The target was a chagasin domain-containing protein of the I42 proteinase inhibitor family, from Phormidesmis priestleyi. The site combined short helical stretches with neighboring strands and loops.

Target sequence: MFPVLLISAFNLATPQTYLLPRSSRPVWSFSRPFNHLSNMSQHTLSLADSGKTIALKRGDTITIQLAENPTTGYRWSEPSLENDSVSLQRSQFVGPQSNAPGAGGQRLLTLKAEKLGKTTLSLKHWRDWEGDRSVIERFTLTLQVAD

The starting 68-residue minibinder: DDYYKNDDQKTGEKILEFYKNYKDFTPYYKDFLKFKEKLKNGDPEDKKKFKKFLKSLYESYLIIKKQQ

Predicted complex (target, then binder):
């Protein structure tokens, strides 16, 4: 009954084995396991990702790209990290392709998951000589490092 | 890096004079003038803030100079 109805219902002459073997993994399952690009993976985040919780494996890296125009005096602070589960590897400014004076660019922060645990990352977009009253933006992440 | 060492104020003035025609540098110039007045009082906290200001100005100068 089922095999015949299934074939007849579609009129595609689909082999019964095609429907029986859900061994053709569900798309969602196949997508998740196939994210095995390496023992280490990279995550690229922007300001829109502020407030998110990011799951990491030990050895994973995060690159945070945040708009910055140093000619205005506003810069992103060094990140405040709650603990050493994640460490800052690099902070660098990358300018635009334009050579126009005063053109903005991106602050790139590279972090690495070092130890199992949970940590909070916080950044301020400010003029540090003016103190916290100058903060115009904040960026936060919760980072959960697991095996 | 000693941003207040070896005539750093004069270096800051030269950088600001170079960029005075760039509208985006107007906040730096205004802050520099405020620091010149505040530093006359000798407050150590104002001197600390000025060093941070000069570091920011110098780094911005280097970024712009590399783009030329």
């Amino acid at each position: 009954m089922f095999p015949v109805l299934l074939i007849s219902a579609f009129n595609l002459a689909t082999p019964q084995t095609y429907l029986l073997p859900r061994s053709s993994r569900p798309v969602w399952s196949f997508s998740r396991p196939f994210n095995h690009l390496s023992n280490m993976s990279q995550h690229t985040l922007s300001l829109a990702d502020s407030g998110k919780t990011i799951a990491l494996k030990r050895g994973d890296t995060i690159t945070i790209q945040l708009a910055e125009n140093p000619t205005t005096g506003y810069r992103w602070s060094e990140p405040s990290l709650e603990n050493d589960s994640v460490s800052l590897q690099r902070s660098q400014f990358v300018g635009p392709q334009s050579n126009a004076p005063g053109a903005g660019g991106q602050r790139l922060l590279t972090l690495k998951a070092e130890k199992l645990g949970k940590t909070t990352l916080s950044l301020k977009h400010w003029r540090d000589w003016e103190g916290d009253r100058s903060v115009i933006e904040r960026f936060t992440l919760t980072l959960q490092v697991a095996d | 890096d000693d941003y207040y060492k070896n005539d750093d104020q004069k270096t800051g003035e030269k950088i600001l004079e170079f960029y005075k025609n760039y509208k985006d540098f107007t906040p730096y110039y205004k802050d520099f003038l405020k620091f010149k007045e505040k530093l006359k009082n000798g407050d150590p906290e104002d001197k600390k803030k000025f060093k941070k200001f000069l570091k920011s100005l110098y780094e911005s100068y280097l970024i712009i100079k590399k783009q030329q």

The target's helical parts supplied P70, T71, T72, D128 and W129, with F93 on a strand and G73, R75, G95 and R127 in loops. Nothing here was made or tested; structures and binding effects alike were computed. Each candidate was one binder edit to the template, meaning the best design so far.

The first candidate was Y28S, in helix 2. The tyrosine had hydrogen-bonded to the backbone of target P70 and rested against T71, G73 and W129. The edit was predicted to be very unfavorable for binding. No reliable pose emerged, probably because serine could neither fill the ring's space nor reach as far.

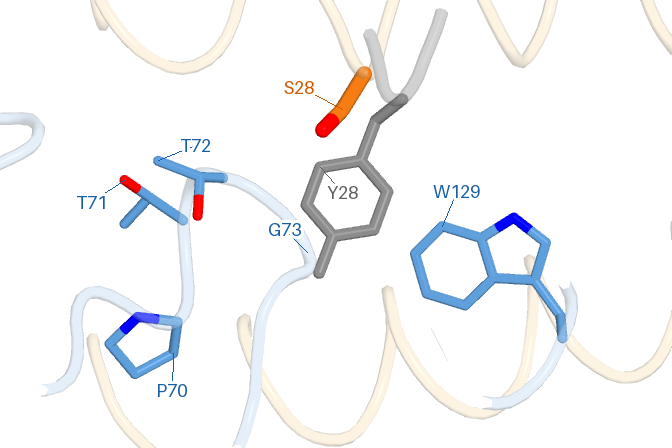
Y28S near target P70, T71, G73 and W129, with the old side chain gray, the new one orange and target residues blue. Only one of the repeated predictions is pictured each time, with dashes for its possible hydrogen bonds; the text follows the consensus of the predictions, so the two can differ.

Y4F changed a helix 1 residue with no stable target contact. Binding-wise, the variant was modelled as essentially unchanged. Phenylalanine made no lasting contact either, so the hydroxyl seemed dispensable, although binder F25 came away from target T71.

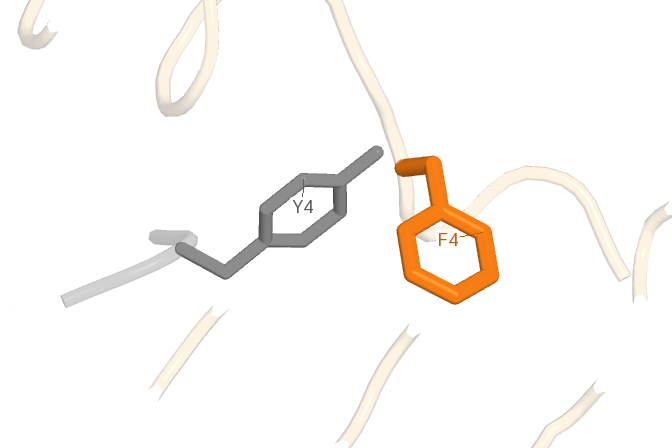
Y4F, with no target residue close enough to draw.

Q67M replaced a glutamine at the end of helix 3 that grazed target G95, P96 and N99. The predicted outcome for engagement was no real change. Methionine settled against P96, but this peripheral contact apparently added little.

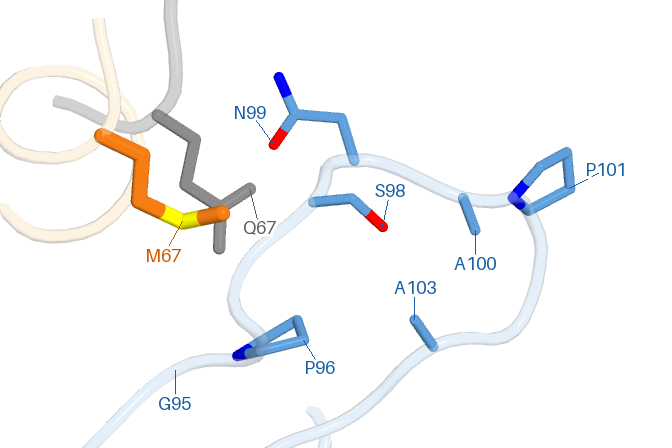
Q67M beside target G95, P96 and N99.

Y22I altered a loop residue that made no consistent contact with the target. The variant was expected to bind about as strongly as the template. Isoleucine also stayed out of the interface, which likely explained the tolerance.

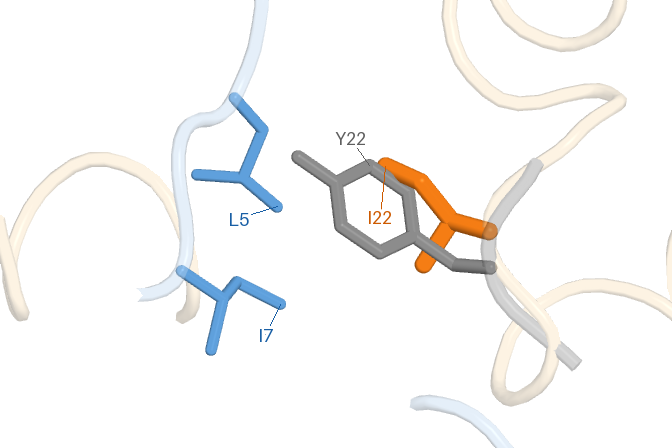
Y22I with target L5 and I7.

F53M swapped a helix 3 ring that lay against target W129. According to the prediction, this variant bound worse than the template. It had no dependable pose, suggesting that a flexible methionine supported the tryptophan less well than a rigid aromatic ring.

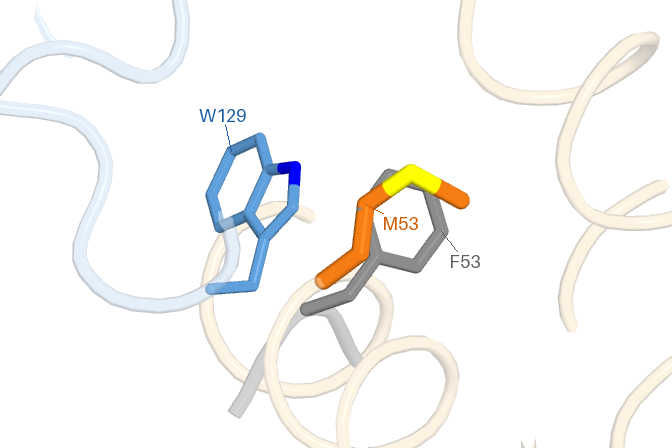
F53M next to target W129.

I64P replaced the helix 3 isoleucine in contact with target T71. The model rated it unfavorable for binding and could not place the binder with confidence. Proline lacks a backbone NH, so it may have distorted the helix as well as removing the isoleucine's packing.

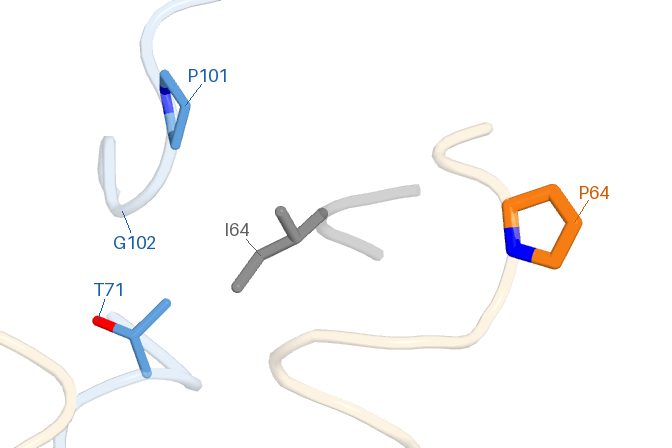
I64P with target T71, P101 and G102.

S56M changed a helix 3 serine that touched target W129 and hydrogen-bonded through its own backbone to target R75. Predicted binding was severely impaired. No convincing pose was found; a long, nonpolar side chain plausibly fitted badly into this close, partly polar spot.

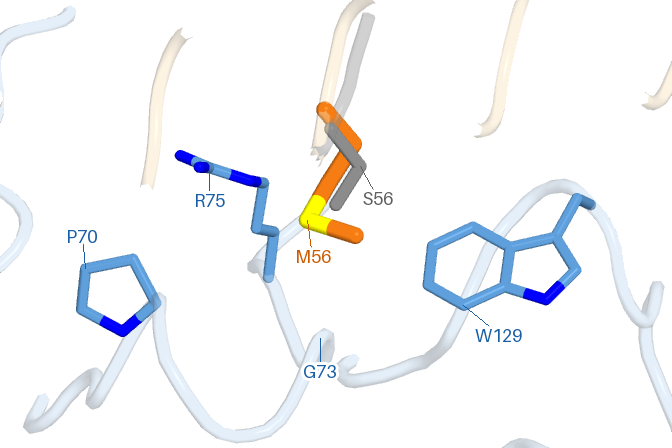
S56M among target P70, G73, R75 and W129.

Q67L returned to the glutamine skimming target G95, P96 and N99. The computed outcome was again little change. Leucine leaned on both G95 and P96, yet, as with methionine, extra hydrophobic contact at this edge seemed to buy nothing.

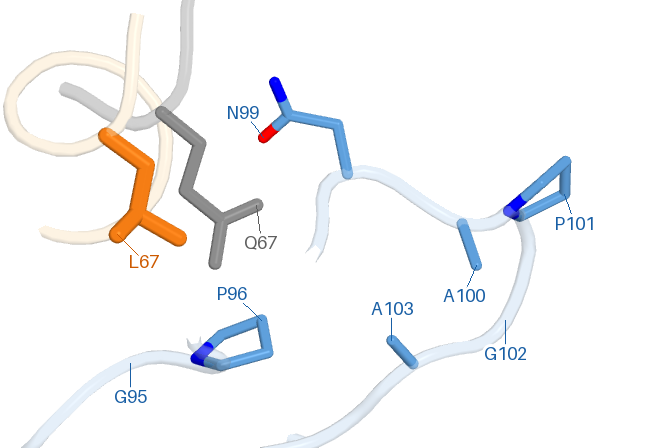
Q67L near target G95, P96 and N99.

S56N revisited the serine beside target W129 and R75. The variant was expected to bind more strongly, and it became the template. Asparagine kept both interactions, and also packed against target G73 and hydrogen-bonded to its backbone, while binder F25 lost touch with T71 and binder Y28 with W129. A compact amide probably suited this spot because, unlike methionine, it could satisfy nearby polar groups.

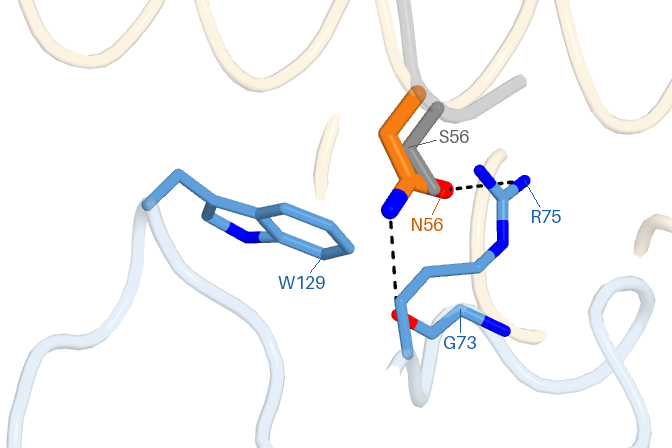
S56N with target G73, R75 and W129.

Y28E replaced the tyrosine, which in this template bonded to the backbone of target P70 and lay against G73. The prediction put its binding far below the template's, with no trustworthy pose. Besides lacking the ring, glutamate would normally be unable to donate a hydrogen bond to a backbone carbonyl.

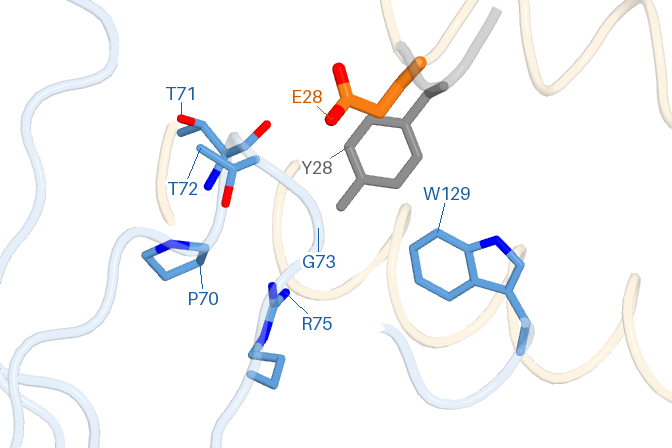
Y28E near target P70, T71, G73, R75 and W129.

S60Y enlarged a helix 3 serine that hydrogen-bonded to target R75 and the P70 backbone. The edit was predicted to be roughly neutral for binding. The binder shifted, and the new ring lay on target P70 and T71. Binder Y28 gained a hydrogen bond to R75 but left G73, binder K49 reached W129, and binder I64 left T71. The gains and losses apparently canceled, and the template kept its serine.

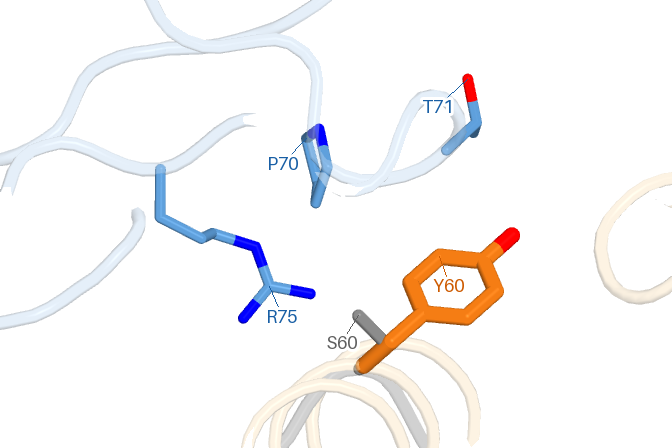
S60Y against target P70, T71 and R75.

P27G replaced a helix 2 proline that only brushed target R127. Modelled binding improved, so the edit joined S56N in the template. Glycine made no stable contact, leaving the gain unexplained by the contacts; added backbone freedom was one possibility.

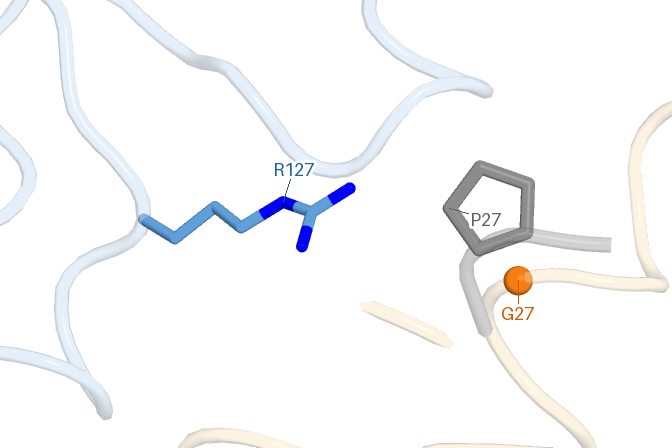
P27G beside target R127.

F25I changed a loop residue that by then had no persistent target contact. The predicted outcome for engagement was a loss. This came despite a new hydrogen bond from its backbone to target T71 and packing against P101. The contacts did not account for it, though the ring may have helped shape the binder's own loop.

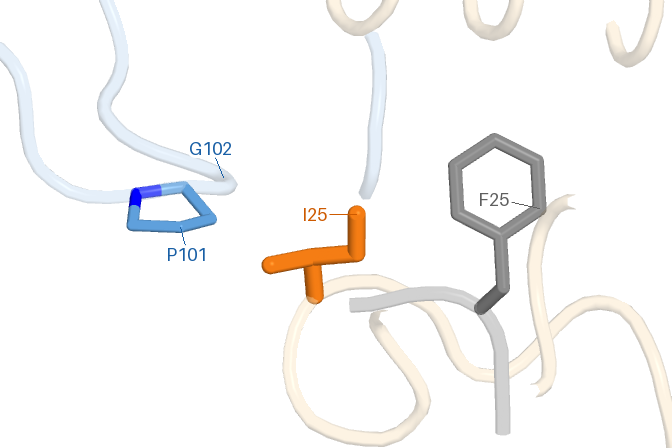
F25I with target P101 and G102.

Y28K replaced a tyrosine that now only lightly touched target P70 through G73, R75 and W129. The variant was predicted to bind less strongly. The pose moved, and lysine hydrogen-bonded to the backbone of target T71. With serine, glutamate and lysine all falling short, the broad aromatic ring looked like the missing ingredient.

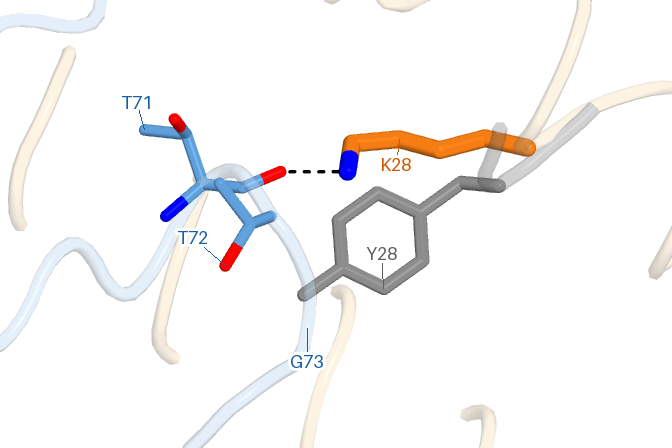
Y28K near target T71, T72 and G73.

D31P removed a helix 2 aspartate that formed a salt bridge with target R127 but sat near the like charge of target E130. According to the prediction, the variant bound better, and it became the template. In a shifted pose, proline packed against target W129, as did binder Y28 once more, and the binder's G27 backbone hydrogen-bonded to R127 and the T71 backbone. Binder K52 lost contact with D128, and binder N56 with G73. Nonpolar packing, relief of repulsion and the new backbone bonds may together have outweighed the salt bridge.

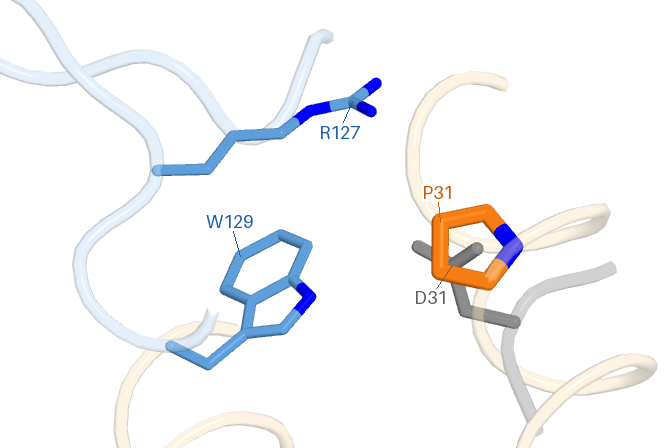
D31P with target R127 and W129.

K52Y replaced a helix 3 lysine lying along target W129. Its predicted effect was reduced engagement relative to the template. Tyrosine also touched W129, but the binder moved. The contacts gave no clear reason; perhaps the flexible lysine fitted more easily, or its charge suited the acidic target residues nearby.

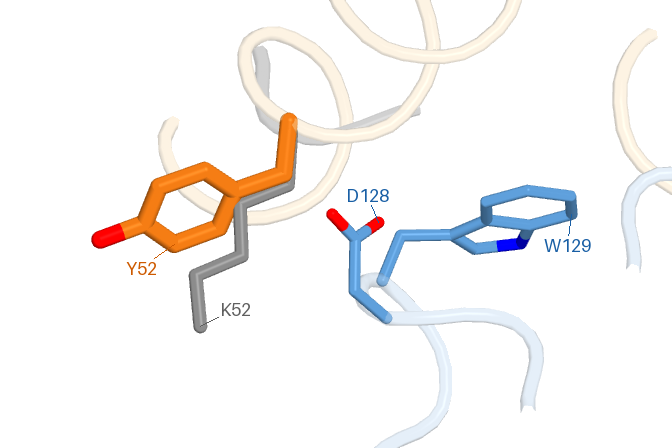
K52Y beside target D128 and W129.

The best design overall carried P27G/D31P/S56N. It was predicted to bind far better than the start, with a confidently modelled interface.

Final sequence: DDYYKNDDQKTGEKILEFYKNYKDFTGYYKPFLKFKEKLKNGDPEDKKKFKKFLKNLYESYLIIKKQQ

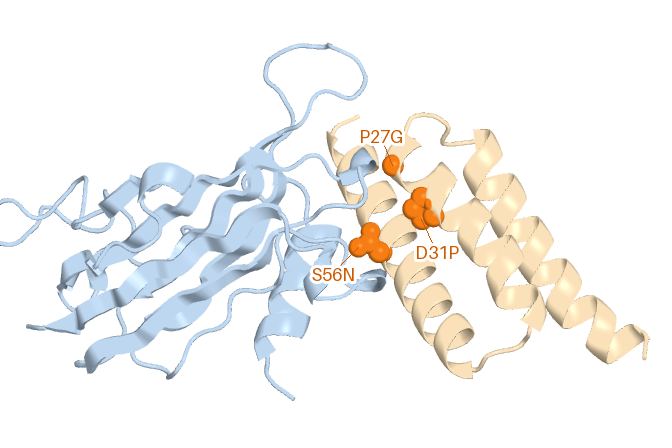
The final complex, with the target pale blue, the binder pale orange and the changed side chains as orange spheres.

Taken together, the predictions favored a binder that surrounded target W129 while holding the P70 to G73 stretch. In the final model, binder Y28, P31, F35, K52, F53 and N56 all packed around that tryptophan. The preferred side chains were tyrosine at 28, which also bonded to the P70 backbone, an aromatic ring at 53, proline over aspartate at 31, and lysine over tyrosine at 52. Position 56 favored a compact polar amide, which ended up hydrogen-bonding to target D128. Glycine was favored at 27, where its backbone eventually met target T71 and R127.

Along helix 3, binder E59 formed a salt bridge with target R75, and binder S60 bonded to R75 and the P70 backbone. Binder I63 and I64 covered target P70, F93 and T71, and binder Q67 bonded to the backbone of target F93 and G95. F35, E59 and I63 were never varied, so their importance remained an inference. Binder positions 4, 22, 60 and 67 tolerated the edits tried, without predicted benefit.

The predictions argued against giving up the rings at binder positions 25, 28 or 53, putting a long hydrophobic side chain at 56, or placing proline at 64 within helix 3.